Fitting a minibinder to a fungal Tudor domain protein

How can a small protein grip a surface where exposed valines lie among charged side chains, beside a proline-rich loop? It must cover nonpolar patches without leaving polar groups short of partners. The target here is a hypervirulence associated protein TUDOR domain-containing protein from Pleosporomycetidae, possibly just one domain of it.

Target sequence: MVFSQNTHVTFTNSAGDDVVGVVKGYSDGKYSIQVRSELGSHETMQVDDSKVKELKVSDPTPCPVAGKK

Starting binder, 93 residues: MSEEERRELGLEIIEHFYRIVEEIKDKLSKKQIEELRRKIEEMREELLNGNEDILMESDDSYFMYVSAGGVLLAVFYDKKTKMYRHYIRIKRQ

Structure prediction before any mutation:
Amino acid sequence: MVFSQNTHVTFTNSAGDDVVGVVKGYSDGKYSIQVRSELGSHETMQVDDSKVKELKVSDPTPCPVAGKK
Amino acid sequence: MSEEERRELGLEIIEHFYRIVEEIKDKLSKKQIEELRRKIEEMREELLNGNEDILMESDDSYFMYVSAGGVLLAVFYDKKTKMYRHYIRIKRQ
Repeated sequence: MVFSQNTHVTFTNSAGDDVVGVVKGYSDGKYSIQVRSELGSHETMQVDDSKVKELKVSDPTPCPVAGKK
Repeated sequence: MSEEERRELGLEIIEHFYRIVEEIKDKLSKKQIEELRRKIEEMREELLNGNEDILMESDDSYFMYVSAGGVLLAVFYDKKTKMYRHYIRIKRQ
């Protein structure tokens, strides 16, 4: 199953750092993933599909922010 | 969304990160806690200095993430529901 565009994903980059990004596309066994860039607001990387995992987020509660119940 | 509104949202997400660390700290080493807190504070300083790169955006959400020592945290603000969600991954080795 291929993750659709706009799916939040994670992978470990070549430097060994965890990266979180957004799927922009898929072609030939690689995802195009939008990630944070030092030089601008974002950049797109090509990542082998075997290295990419979906971020399955929590339910919206609880909210740990002070002043909210 | 204005630059000021983005900064305020980012700072709200920062508070969520600190709260998450407190909730899970009994599962973490002292070094993991120290590094996570340091990185969260660095993100706060970047937001206060006007660096907007750290607040990322998808069609559905604004979000930020931080990782250290096999721990990955992400906090999402859903644009439609205006609710927060989070992701926590801890590698215990």

All structures and outcomes below are computed, and none is confirmed by experiment. Each mutant is made from, and compared with, the working design, meaning the best so far. Residues belong to the binder unless marked as the target's.

E46 in helix 2 and E52 in a loop make no steady contact with the target. Is E46M/E52T affinity-enhancing, affinity-reducing or affinity-neutral?

Result: Affinity-neutral, by prediction. Neither new side chain engages the target, and the starting binder remains the working design.

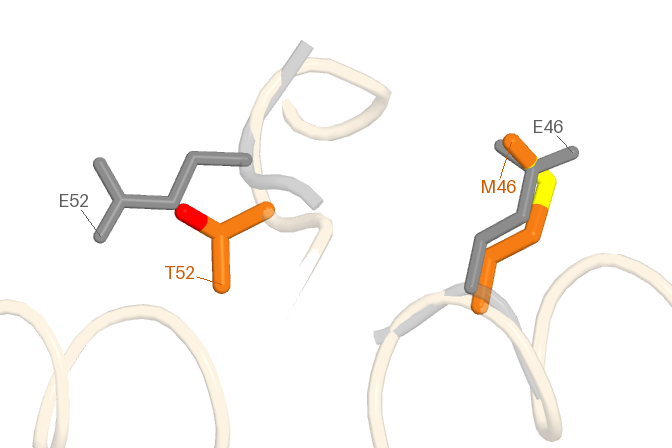
E46M/E52T, with old side chains gray and new ones orange; target residues would be blue, but none is near enough to draw. These views use one predicted model apiece and draw its polar contacts as dashes; the discussion ignores those that don't recur across predictions.

E23 in helix 1 has no target partner, loop residue D53 lies against target G40 and S41, and Y84 in strand 4 grazes target P60. Should E23K/D53G/Y84W be cause for worry?

Result: No, it should enhance binding, and all three edits are kept. The G53 backbone hydrogen-bonds to target G40 and H42. W84 covers target C63 and P64 and pairs backbones with target T61, while K23 stays uninvolved. A closer loop approach or the larger ring could explain the gain.

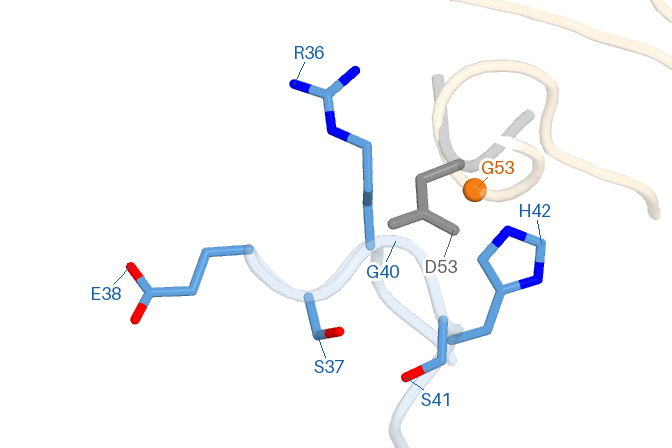
D53G beside target G40, S41 and H42.

H16 in helix 1 brushes target P64, and Y65 in strand 2 rests on target V19, V20 and R36. Were the binder to carry H16N/Y65W, how would it fare?

Result: Likely on par with the working design. N16 meets target P64 and hydrogen-bonds to target V65, and W65 adds a backbone hydrogen bond to target R36. Lost contacts, including I54 with target R36, may offset these.

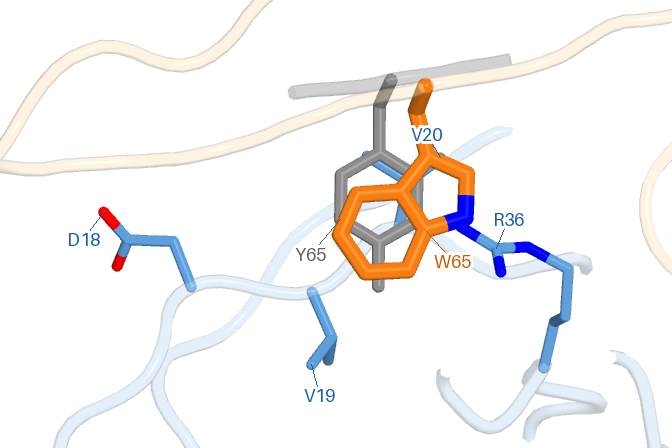
Y65W among target V19, V20 and R36.

Loop residue N51 just reaches target G40, while F63 in strand 2 spans target H8, V20 and V22. What consequence does N51M/F63A have?

Result: Predicted binding becomes much weaker, and the binder shifts position. A63 retains only target H8, and M51 merely skims target L39. Uncovering the valines is the likelier cause, since a methyl group cannot fill the space of a ring.

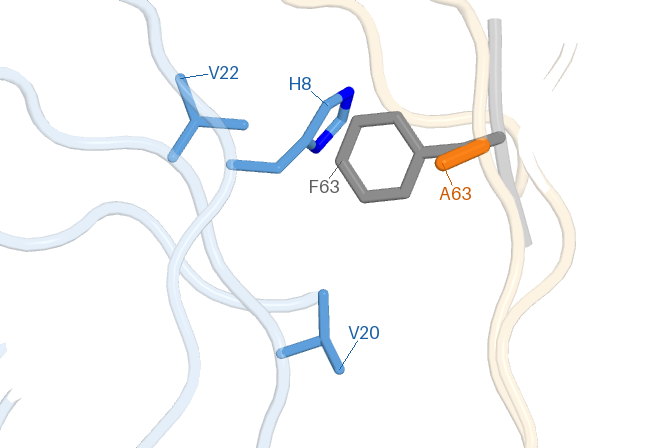
F63A facing target H8, V20 and V22.

In strand 4, K82 grazes target P62, M83 lies along target P60 to P62, and W84 meets target T61, C63 and P64. How would you categorise K82M/M83I/W84Y?

Result: Affinity-neutral in the prediction, so the working design stands. All three positions lose steady contact, so the contacts do not explain the tie. It does suggest that this stretch is dispensable.

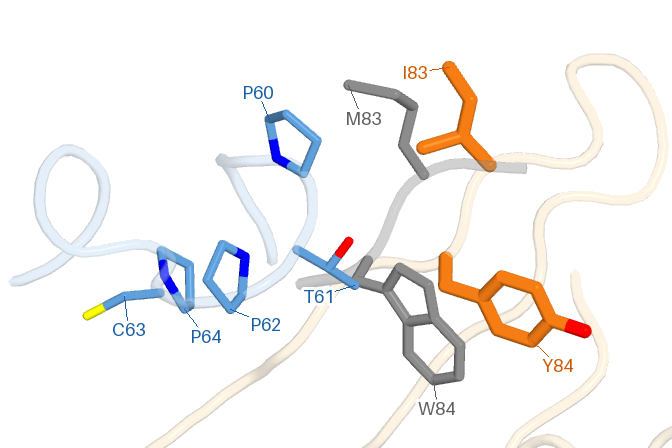
M83I/W84Y along target P60 to P64.

In the loops, E52 is at the fringe of target G40 and D60 hydrogen-bonds to target N6; Y87 in strand 4 leans on target L55. Is E52R/D60M/Y87I a risk to binding?

Result: Yes, binding is predicted to worsen. R52 remains peripheral, I87 touches target L55 and V57, and M60 loses the hydrogen bond. S67 also lets go of target D18. No single edit can be blamed.

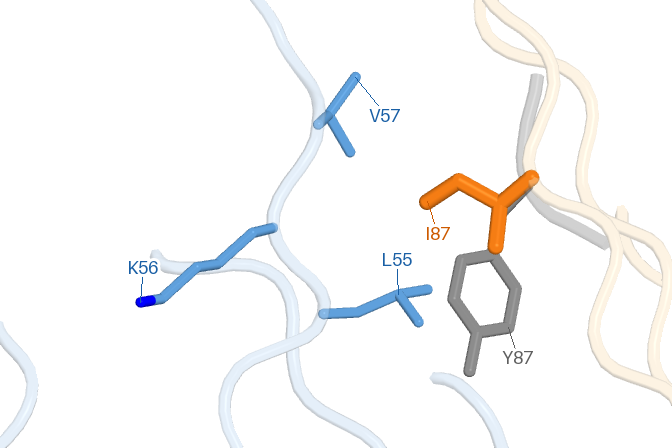
Y87I near target L55, K56 and V57, with the old binder laid onto the new pose.

R19 in helix 1 contacts target V65, G67 and K68. G53 bonds through its backbone to target G40 and H42, and F76 in strand 3 sits against target H8, L55 and V57. How would R19M/G53T/F76Y fare?

Result: Likely worse than the working design. M19 keeps only target V65, T53 trades backbone pairing with target G40 for side-chain contact, and Y76 keeps the same neighbours. The tight loop may resent a side chain, or the largely nonpolar patch a hydroxyl.

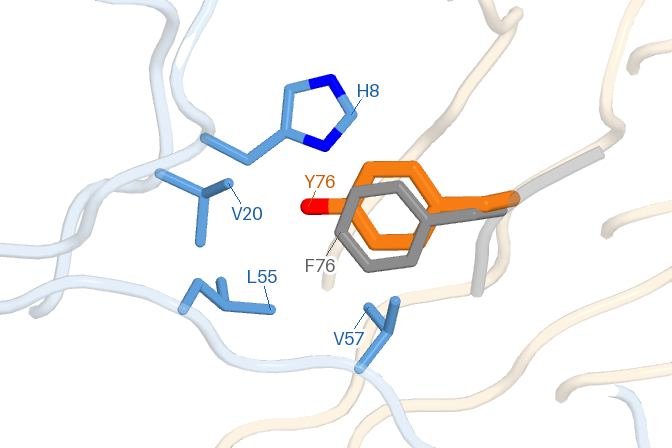
F76Y amid target H8, V20, L55 and V57.

E15 in helix 1 is free of the target, loop residue I54 lies on target R36, and Y65 covers target V19, V20 and R36. What does E15M/I54D/Y65E do to binding?

Result: It is predicted to become much weaker. D54 and E65 both form salt bridges with target R36, but E65 gives up target V19, and M15 finds no partner. Exposed ion pairs probably cannot repay the loss of nonpolar cover.

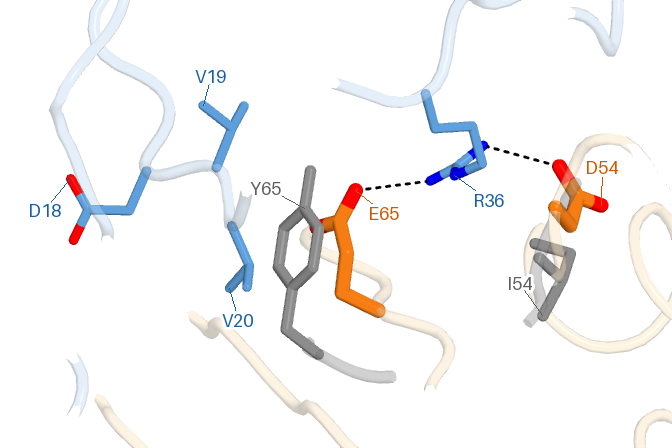
I54D/Y65E around target R36, V19 and V20.

R19 reaches target V65, G67 and K68, D60 bonds to target N6, and H86 in strand 4 holds target S58 by backbone and side chain. Does R19V/D60T/H86L enhance affinity, reduce it or leave it alone?

Result: Predicted affinity is about the same, and the edits are dropped. V19 still touches target V65, and D59 replaces residue 60 in bonding to target N6. L86 preserves the backbone hydrogen bonds to target S58, which seem to matter more than the side chain.

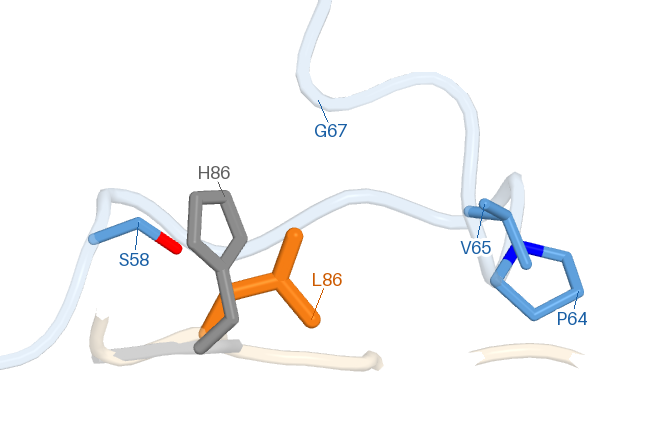
H86L next to target S58.

S61 in strand 2 skims target H8, F76 meets target H8, L55 and V57, and R85 in strand 4 stretches over target V57 and P60. Might S61A/F76Y/R85V harm binding?

Result: Yes, the prediction is far worse, with a shifted pose. A61 changes little. Y76 hydrogen-bonds to target H8 but leaves target V57, and V85 falls short of target P60. Both mutants containing F76Y fare worse, which casts suspicion on the hydroxyl without isolating it.

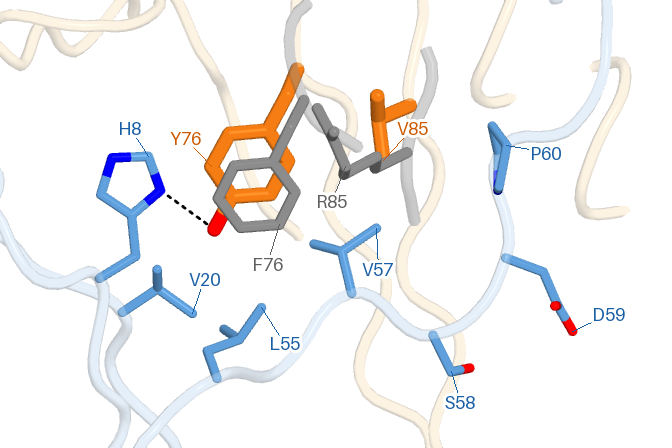
F76Y/R85V near target H8, L55, V57 and P60.

H16 brushes target P64, while E46 and loop residue K91 have no steady partners. With H16N/E46M/K91R, how would the binder compare?

Result: Likely better, and this becomes the working design. N16 settles against target P64, M46 now reaches target L39, and R91 edges toward target T12 and D18. N51 also bonds to the backbone of target L39. H16N and E46M each appeared in a neutral mutant, so the gain may depend on the combination or on R91.

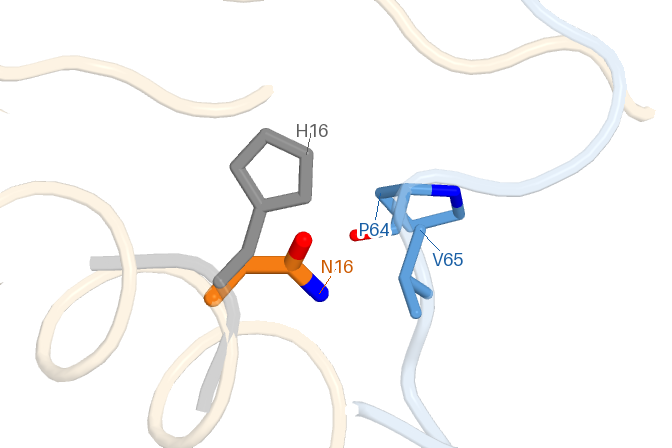
H16N beside target P64 and V65.

L72 in strand 3 touches target V20, and R89 in strand 4 forms a salt bridge with target D18. What follows from L72D/R89K?

Result: Modelled binding becomes much weaker. K89 keeps the salt bridge, but D72 abandons target V20 and brings negative charge close to target D18. Repulsion and lost hydrophobic contact are the probable causes.

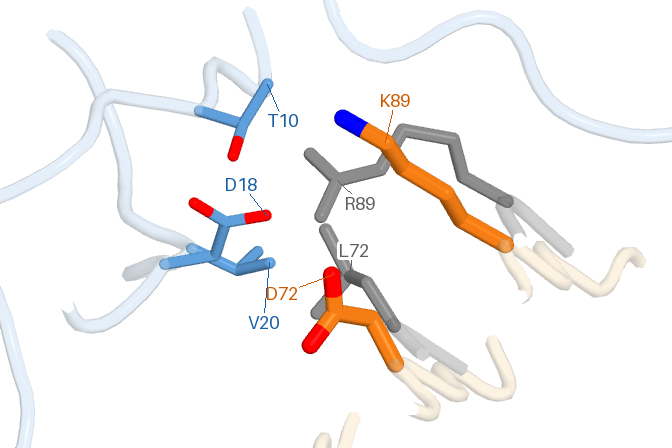
L72D/R89K near target T10, D18 and V20.

Along strand 2, S61 skims target H8, F63 spans target H8, V20 and V22, and Y65 covers target V19 and V20. In which affinity category does S61G/F63M/Y65F belong?

Result: Strongly affinity-reducing, by prediction. G61 loses contact and F65 keeps both valines, while M63 misses target V22. As with F63A, S58 also leaves target V22 and M56 leaves target R36. This suggests that the F63 ring seats its neighbours too, though glycine may also loosen the strand.

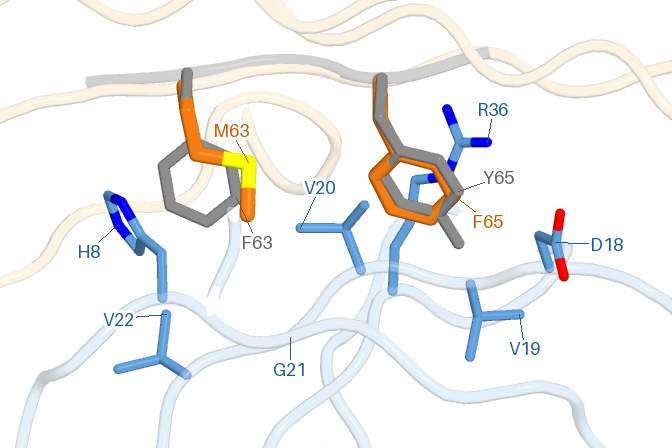
F63M/Y65F over target H8, V19, V20 and V22.

The G53 backbone bonds to target H42, and R85 lies across target V57 and P60. Is there reason to worry about G53K/R85Y?

Result: Yes, weaker binding is predicted. Y85 keeps the same partners. K53 touches target G40 but loses the bond to target H42, and M46 and N51 both release target L39. Together with G53T, this hints that the loop fits best with glycine, although both tested replacements of R85 also come in poorer mutants.

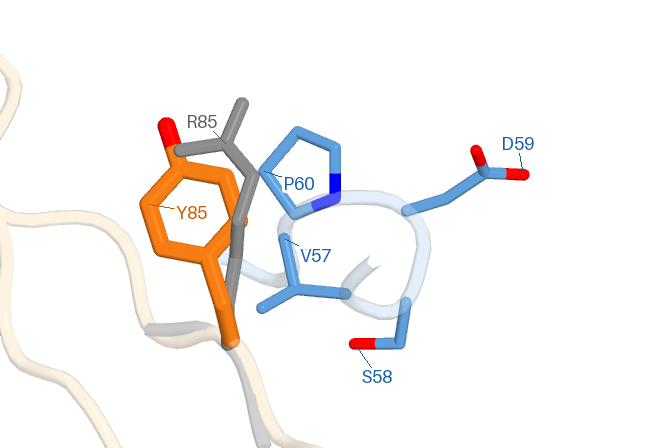
R85Y against target V57 and P60.

I54 contacts target R36, and Y65 lies over target V19 and V20. Were the binder given I54L/Y65W, how would it fare?

Result: Likely better, and both edits are carried forward. L54 stays on target R36, while W65 covers the valines, extends to target R36 and bonds to it through the backbone. K39 gains a salt bridge with target E38. The earlier, neutral Y65W mutant lost the contact at position 54, so leucine may suit the larger ring better.

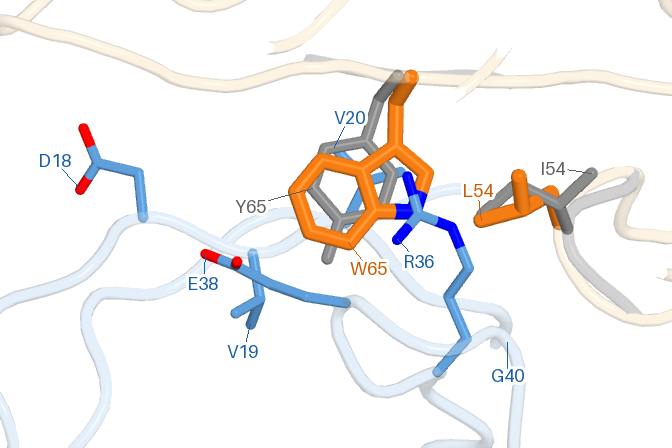
I54L/Y65W around target V19, V20 and R36.

Loop residue D59 touches target N6 and bonds to it through the backbone, and Y87 leans on target L55. What consequence does D59P/Y87K have?

Result: Essentially none for predicted binding, so neither edit is kept. P59 touches target N6 without the hydrogen bond. K87 keeps target L55 and bonds to the backbone of target K56, perhaps compensating.

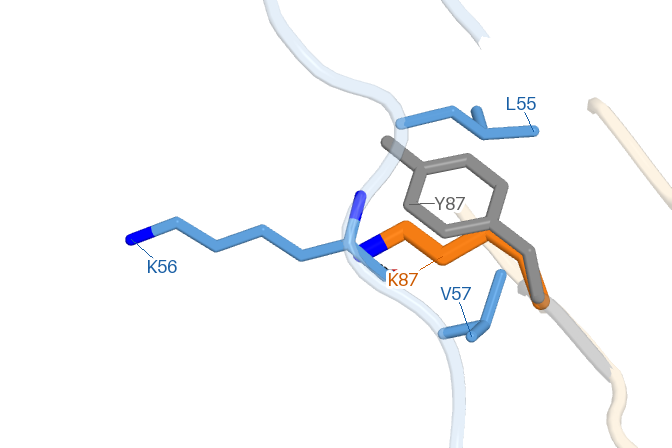
Y87K beside target L55, K56 and V57.

M83 runs along target P60, T61 and P62, and Y87 rests on target L55. How should M83Y/Y87S be classed?

Result: Affinity-neutral, as modelled. Y83 covers the same stretch, and S87 exchanges target L55 for a hydrogen bond to the backbone of target K56. Both positions appear tolerant.

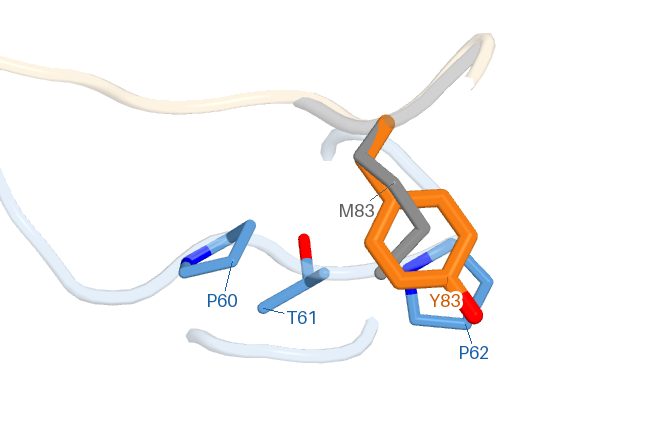
M83Y along target P60, T61 and P62.

The best design overall carries H16N/E23K/E46M/D53G/I54L/Y65W/Y84W/K91R. It is predicted to bind far better than the starting binder, with a confidently modelled interface.

Final sequence: MSEEERRELGLEIIENFYRIVEKIKDKLSKKQIEELRRKIEEMREMLLNGNEGLLMESDDSYFMWVSAGGVLLAVFYDKKTKMWRHYIRIRRQ

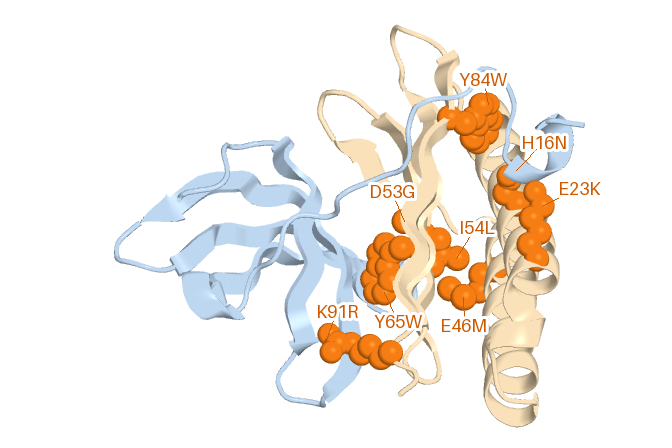
The final complex, with the target pale blue, the binder pale orange and side chains changed from the start as orange spheres.

What does this target want? The predictions favor nonpolar cover for its strand residues H8, V19, V20 and V22, supplied by phenylalanine at 63, tryptophan at 65 and leucine at 72. They favor leucine at 54 against target R36, glycine at 53 near target H42, and a positive side chain at 89 facing target D18, joined in the final design by R91. F76 and R85 are best kept against target V57, and position 86 holds target S58 through its backbone. Positions 83, 84 and 87 allow more variety.

The predictions disfavor giving up the ring at 63, placing an acid at 72, and trading the nonpolar contacts at 54 and 65 for salt bridges. They also lean against a hydroxyl at 76. Because every mutant combines edits, these preferences remain inferences.